Researcher: The target is 50S ribosomal protein L29 from Candidatus Gottesmanbacteria.

Target sequence: MKKNEKKSLLEKSIPQLQKLEGDLNREIEVLRVKRFTEQNKNTRSIGVLRNKRAVIGSMIRQKELGGAV

Starting nanobody, numbered sequentially: QVQLQESGGGLVQAGGSLRLSCAASGRAPFLDAMGWFRQAPGKEREFVAAVELSDGTTYYADSVKGRFTISRDNAKNTVFLQMNSLKPEDTAVYYCAGMYGDDDLYNEDYYAYWGKGTQVTVSS

Modeller: All structures and binding effects here are computational predictions, with no experimental measurements behind them.

Researcher: The first step changes the binder's Asp32 to Glu and Asp102 to Tyr. What is the predicted effect on binding?

Modeller: Decline. Asp32 in CDR1 forms a salt bridge with target Lys52, and Asp102 in CDR3 forms one with target Lys2. The substitutions lengthen one acid and remove the other, which may upset those pairings, but the variant has no reliable pose to check.

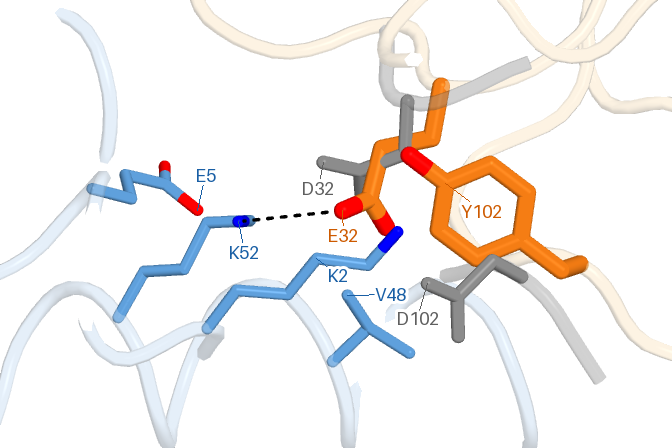
Asp32 to Glu and Asp102 to Tyr near target Lys2, Glu5 and Lys52, with old side chains gray, new ones orange and target residues blue. Throughout, dashed lines are the polar contacts of just the one model drawn; the description keeps to bonds found in a majority of the models.

Researcher: Would Tyr100 to Lys make a stronger or weaker candidate?

Modeller: Much weaker, the prediction says. Tyr100 in CDR3 hydrogen-bonds to target Glu27 and rests against Leu31, Ser45, Val48 and Leu49. Lysine might pair with the glutamate, but probably cannot replace a broad ring on that largely hydrophobic surface. No dependable pose emerges.

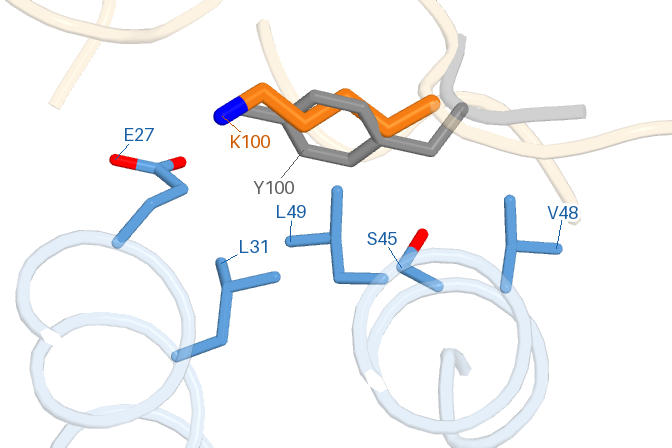
Tyr100 to Lys, overlaid on the earlier pose, near target Glu27, Leu31, Val48 and Leu49.

Researcher: Can Pro29 to Phe with Leu105 to Tyr out-bind the baseline?

Modeller: Yes, it is predicted to, and this becomes the baseline. Neither original residue holds a steady contact. Now Phe29 in CDR1 lies against target Leu20, while Tyr105 in CDR3 grazes target Lys2. Binder Phe30 trades target Asp23 for Ile56, and binder Asp103 gains a backbone hydrogen bond to target Arg44. The binder's Asp102 loses its salt bridge and Tyr110 its hydrogen bond to Arg44. Extra hydrophobic burial plausibly outweighs those losses, though neither substitution is isolated.

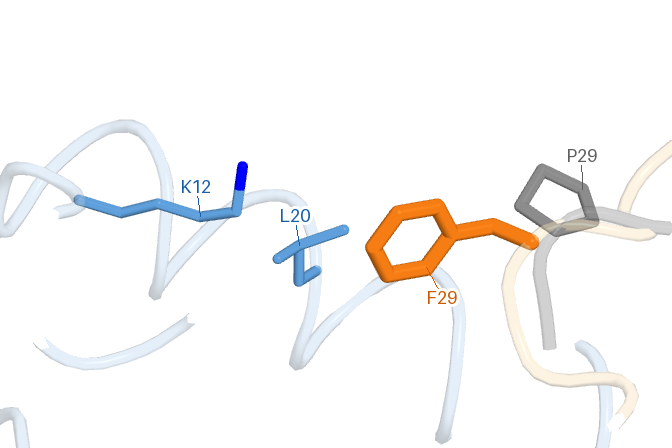
Pro29 to Phe beside target Lys12 and Leu20.

Researcher: If the baseline acquires Asp109 to Glu and Tyr110 to Asp, which way does binding move?

Modeller: Probably nowhere; the prediction stays flat, so the baseline stands. In CDR3, either acid at 109 only brushes target Asn42. Asp110 keeps the tyrosine's backbone hydrogen bond to Asn42 and its contact with target Arg44, adding a salt bridge there. That bridge may merely compensate for the lost ring.

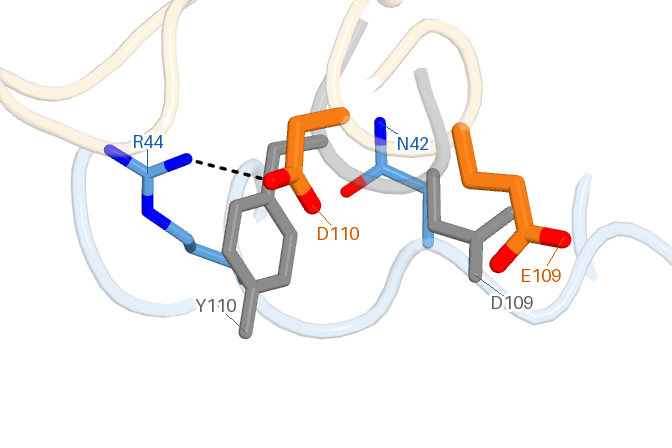
Asp109 to Glu and Tyr110 to Asp near target Asn42 and Arg44.

Researcher: Do Glu52 to Tyr, Gly101 to Tyr and Tyr113 to Arg favour or disfavour binding?

Modeller: Together they disfavour it in the model. Position 52 in CDR2 loses its salt bridge to target Lys2, although binder Asp102 picks one up. In CDR3, Arg113 pairs with target Glu27, but gives up the tyrosine's contact with Leu31 and sits near the like charge of Lys34. Tyr101 presses on target Arg44 and Val48, perhaps crowding its neighbours: binder Tyr100 leaves Val48, Asp103 loses its backbone bond to Arg44, and Asp104 loses its bridge there.

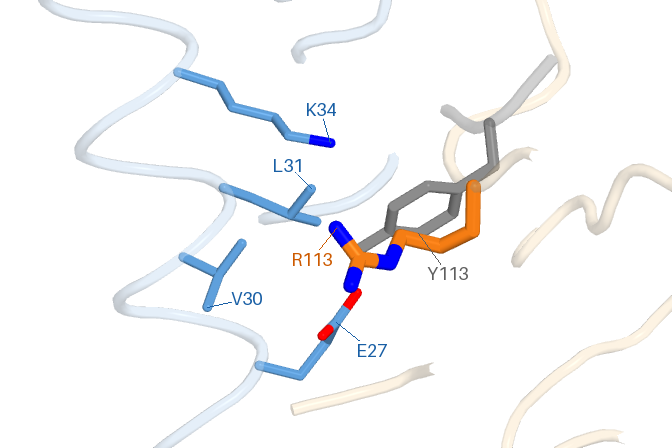
Tyr113 to Arg among target Glu27, Val30, Leu31 and Lys34.

Researcher: With Tyr110 to Asp alone, does the binder become less sticky?

Modeller: No, it is predicted to be about equally sticky, and the baseline stays. Aspartate still bonds to target Asn42 and touches Arg44, this time without a salt bridge. A backbone hydrogen bond needs no particular side chain, which may explain the tolerance.

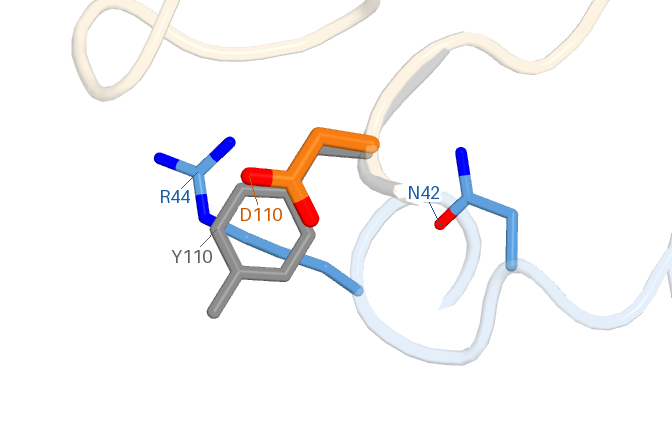
Tyr110 to Asp beside target Asn42 and Arg44.

Researcher: How would you sum up Arg27 to Asn, Tyr100 to Asp and Tyr111 to His?

Modeller: A steep predicted decline, with no trustworthy pose. In the baseline, Arg27 in CDR1 lies against target Asp23 and Arg26, while Tyr111 in CDR3 hardly reaches target Asn42. I suspect Asp100 most, since it removes the ring and would put negative charge near target Glu27.

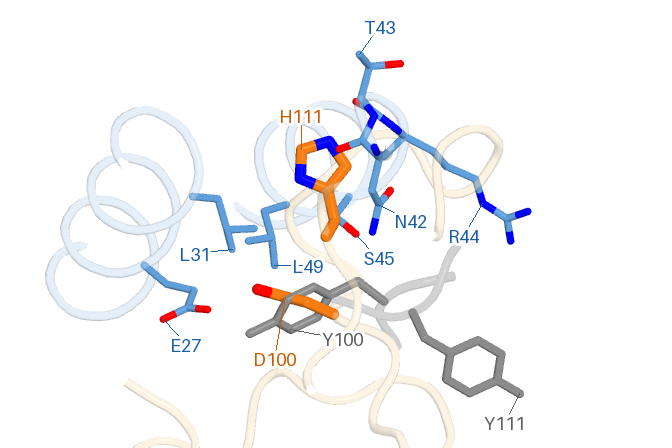
Tyr100 to Asp and Tyr111 to His, overlaid on the earlier pose, near target Glu27, Leu31 and Asn42.

Researcher: Is a variant with Phe30 to Met, Asp104 to Glu and Tyr111 to His stronger or weaker?

Modeller: Far weaker, by prediction, and its placement is uncertain. Phe30 in CDR1 nestles against target Leu20, Leu24, Lys52 and Ile56, and flexible methionine may fill that space poorly. Glu104 also lengthens a CDR3 acid that pairs with target Arg44, and His111 recurs, so the cause remains open.

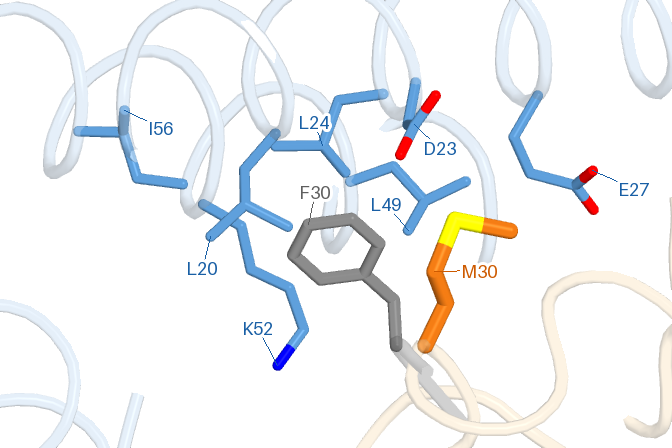
Phe30 to Met, overlaid on the earlier pose, near target Leu20, Leu24, Lys52 and Ile56.

Researcher: Can Arg27 to Lys, Tyr100 to Asp and Asp103 to Tyr beat the baseline?

Modeller: No, the variant is predicted to fall far short, again without a credible pose. Lys27 conserves the charge, but position 100 loses its ring, and Tyr103 cannot make the CDR3 aspartate's salt bridge to target Arg44. Either loss could matter.

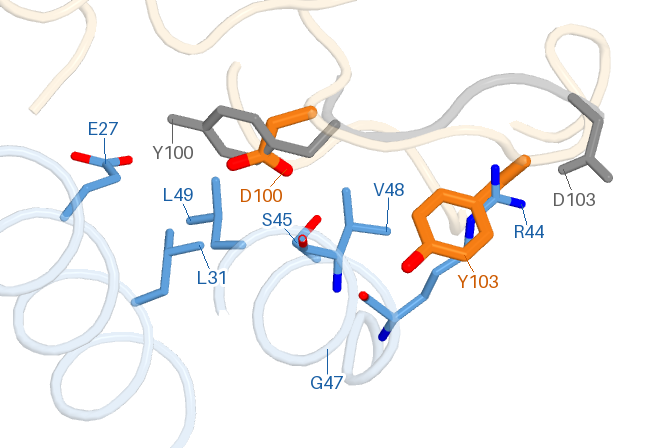
Tyr100 to Asp and Asp103 to Tyr, overlaid on the earlier pose, near target Glu27, Arg44 and Val48.

Researcher: Suppose the baseline takes Asp104 to Gly and Tyr110 to Asp. Where does binding go?

Modeller: It is expected to stay level, so neither is kept. Gly104 gives up the salt bridge to target Arg44, while Asp110 forms one and keeps the backbone bond to target Asn42. One acid may be standing in for another.

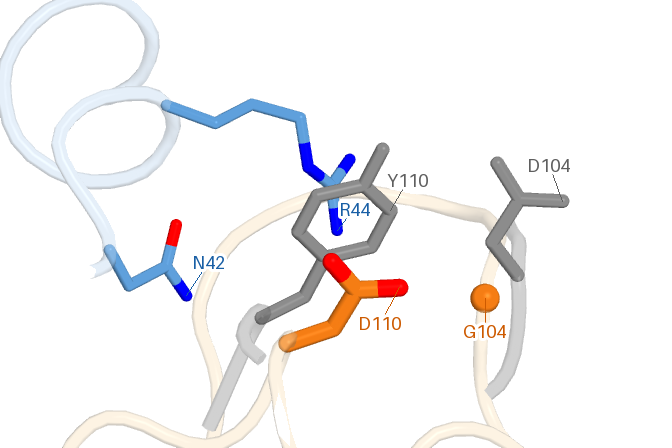
Asp104 to Gly and Tyr110 to Asp near target Asn42 and Arg44.

Researcher: What about Met99 to Leu, Asp104 to Gly and Asp109 to Glu: favourable or unfavourable?

Modeller: Favourable for predicted binding, and all three CDR3 substitutions enter the baseline. Leu99 loses methionine's faint touch on target Arg44, Gly104 gives up the salt bridge there, and Glu109 still only skims target Asn42. The contacts don't explain the gain. A change in loop shape is possible, and the bridge from 104 appears dispensable.

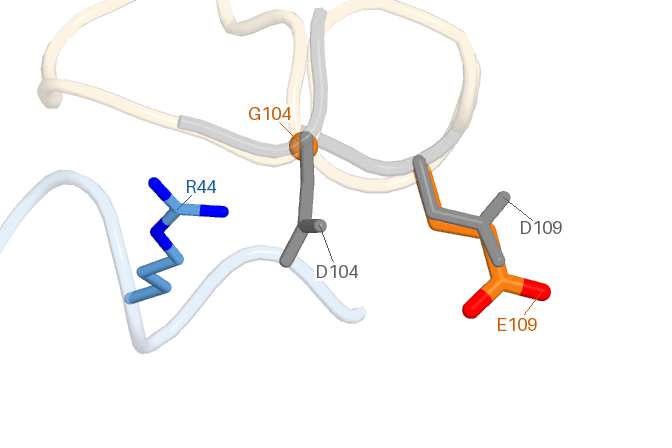
Asp104 to Gly and Asp109 to Glu, with target Arg44.

Researcher: Do Glu52 to Asp, Tyr106 to Arg and Tyr110 to Asp make the binder less sticky?

Modeller: No, its modelled stickiness is about the same, and the baseline holds. Asp52 keeps the bridge to target Lys2, joined by binder Asp55. Position 106 in CDR3 has no steady contact either way. Asp110 swaps ring packing on target Arg44 for a salt bridge, apparently an even trade.

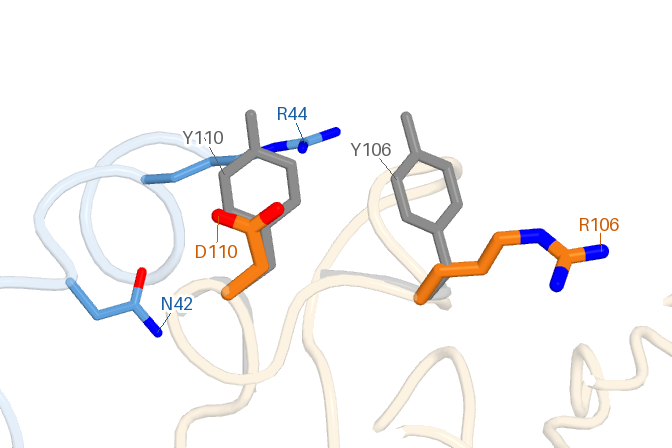
Tyr106 to Arg and Tyr110 to Asp, with target Asn42 and Arg44.

Researcher: Briefly, what follows from Arg27 to Lys, Tyr100 to His and Ala112 to Leu?

Modeller: A large drop in predicted binding. Lys27 bridges to target Asp23 instead of Glu27. His100 still touches target Ser45, Val48 and Leu49 and makes a backbone bond to Arg44, but loses Glu27 and Leu31. In CDR3, Leu112 trades alanine's backbone bond to target Lys34 for contact with Leu31, Asn42 and Ser45. Meanwhile binder Tyr113 loses Leu31, Tyr110 loses Asn42 and Phe30 loses Lys52. Histidine may be too short and leucine too bulky here.

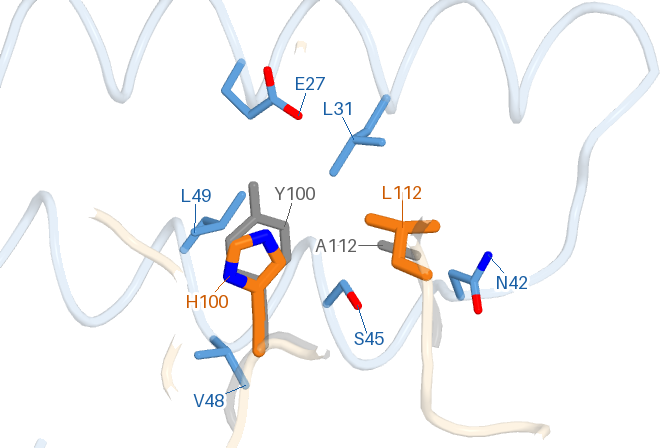
Tyr100 to His and Ala112 to Leu near target Glu27, Leu31, Asn42 and Ser45.

Researcher: Would Phe29 to Met, Phe30 to Tyr and Gly101 to Glu strengthen or weaken the candidate?

Modeller: They are predicted to weaken it greatly. Met29 lets go of target Leu20. Tyr30 keeps Leu20 and Leu24 but exchanges Lys52 and Ile56 for Asp23, perhaps because its hydroxyl resists burial. Glu101 bridges to target Arg44 and touches Val48, while binder Asp103 loses its backbone bond to that arginine.

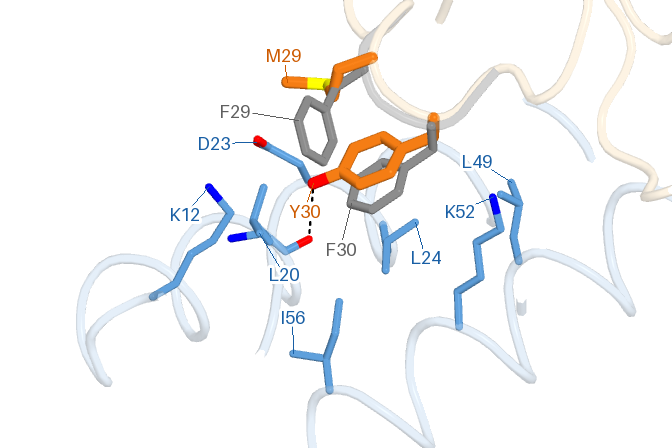
Phe29 to Met and Phe30 to Tyr near target Leu20, Asp23, Leu24 and Ile56.

Researcher: Can Glu52 to Asp with Tyr110 to Asp out-bind the baseline?

Modeller: No, the prediction is roughly a tie, so nothing is adopted. Binder Asp52 and Asp55 both pair with target Lys2, and Asp110 retains only the backbone bond to target Asn42. Either acid seems to serve at 52, and the ring at 110 looks optional.

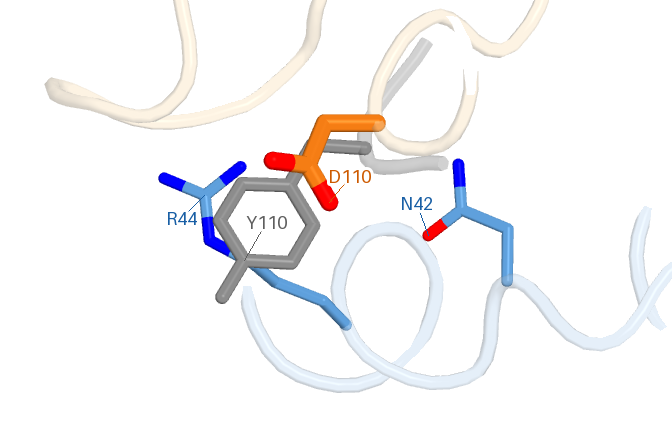
Tyr110 to Asp with target Asn42 and Arg44.

Researcher: If the baseline gains Phe29 to Trp, Gly101 to Asn and Asp103 to Asn, which direction does binding take?

Modeller: Sharply downward, the model suggests. Trp29 keeps target Leu20 and reaches Asp23, while binder Phe30 also moves onto Asp23, leaving Lys52 and Ile56. The larger ring may displace its neighbour. Asn101, like glycine, only grazes target Arg44 and Val48, yet binder Tyr100 loses Val48. Uncharged Asn103 loses both the salt bridge and the backbone bond to Arg44, another plausible cost.

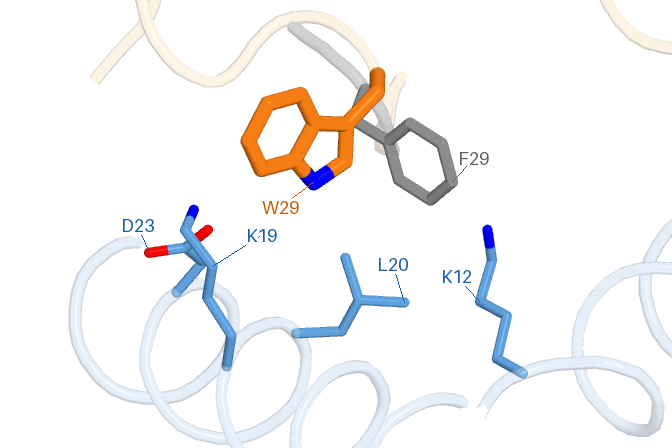
Phe29 to Trp near target Lys12, Leu20 and Asp23.

Researcher: Does Ala28 to Thr favour or disfavour binding?

Modeller: It favours predicted binding and is kept. Neither residue at this CDR1 position touches the target steadily, but neighbouring Phe29 gains contact with target Lys12. The effect looks indirect, with branched threonine perhaps adjusting the loop.

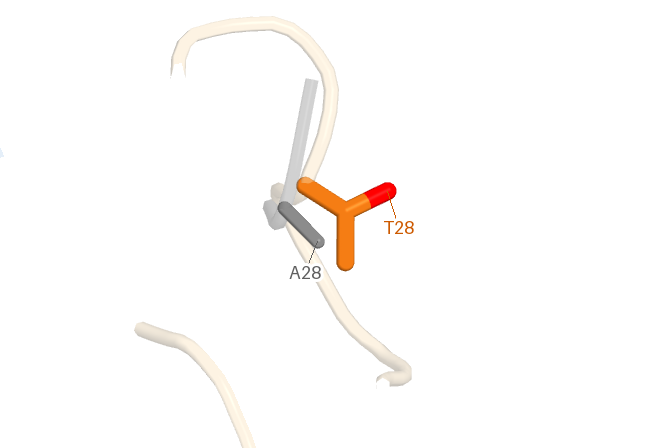
Ala28 to Thr, with no target residue close enough to draw.

Researcher: Which design is best overall?

Modeller: That one, with a confidently modelled interface and far better predicted binding than the start. It carries Ala28 to Thr, Pro29 to Phe, Met99 to Leu, Asp104 to Gly, Leu105 to Tyr and Asp109 to Glu.

Final sequence: QVQLQESGGGLVQAGGSLRLSCAASGRTFFLDAMGWFRQAPGKEREFVAAVELSDGTTYYADSVKGRFTISRDNAKNTVFLQMNSLKPEDTAVYYCAGLYGDDGYYNEEYYAYWGKGTQVTVSS

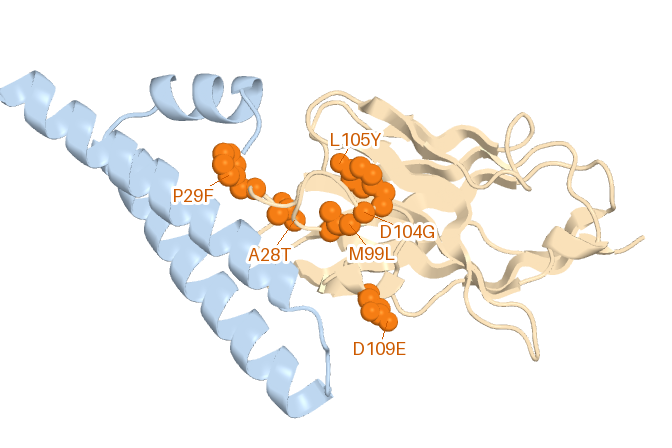
The final complex, with the target pale blue, the binder pale orange and side chains that differ from the start as orange spheres.

Researcher: What does this target want from a binder?

Modeller: The predictions favour aromatic side chains on its hydrophobic helix surfaces. Binder Phe29 covers target Leu9, Lys12 and Leu20, and Phe30 covers Leu20, Leu24, Lys52 and Ile56. Binder Tyr100 and Tyr113 each combine a ring against target Leu31 with a hydrogen bond to Glu27. Around these, the favoured design pairs binder Asp32 with target Lys52, an acid at 52 with Lys2, Asp103 with Arg44, and Arg27 with Glu27. Position 110 accepts tyrosine or aspartate, and extra salt bridges bring no clear predicted benefit.

The clearest thing to avoid is replacing Tyr100, where lysine alone is very costly in the model. Variants that alter either phenylalanine, enlarge Gly101 or remove the charge at 103 also fare worse, though always alongside other substitutions.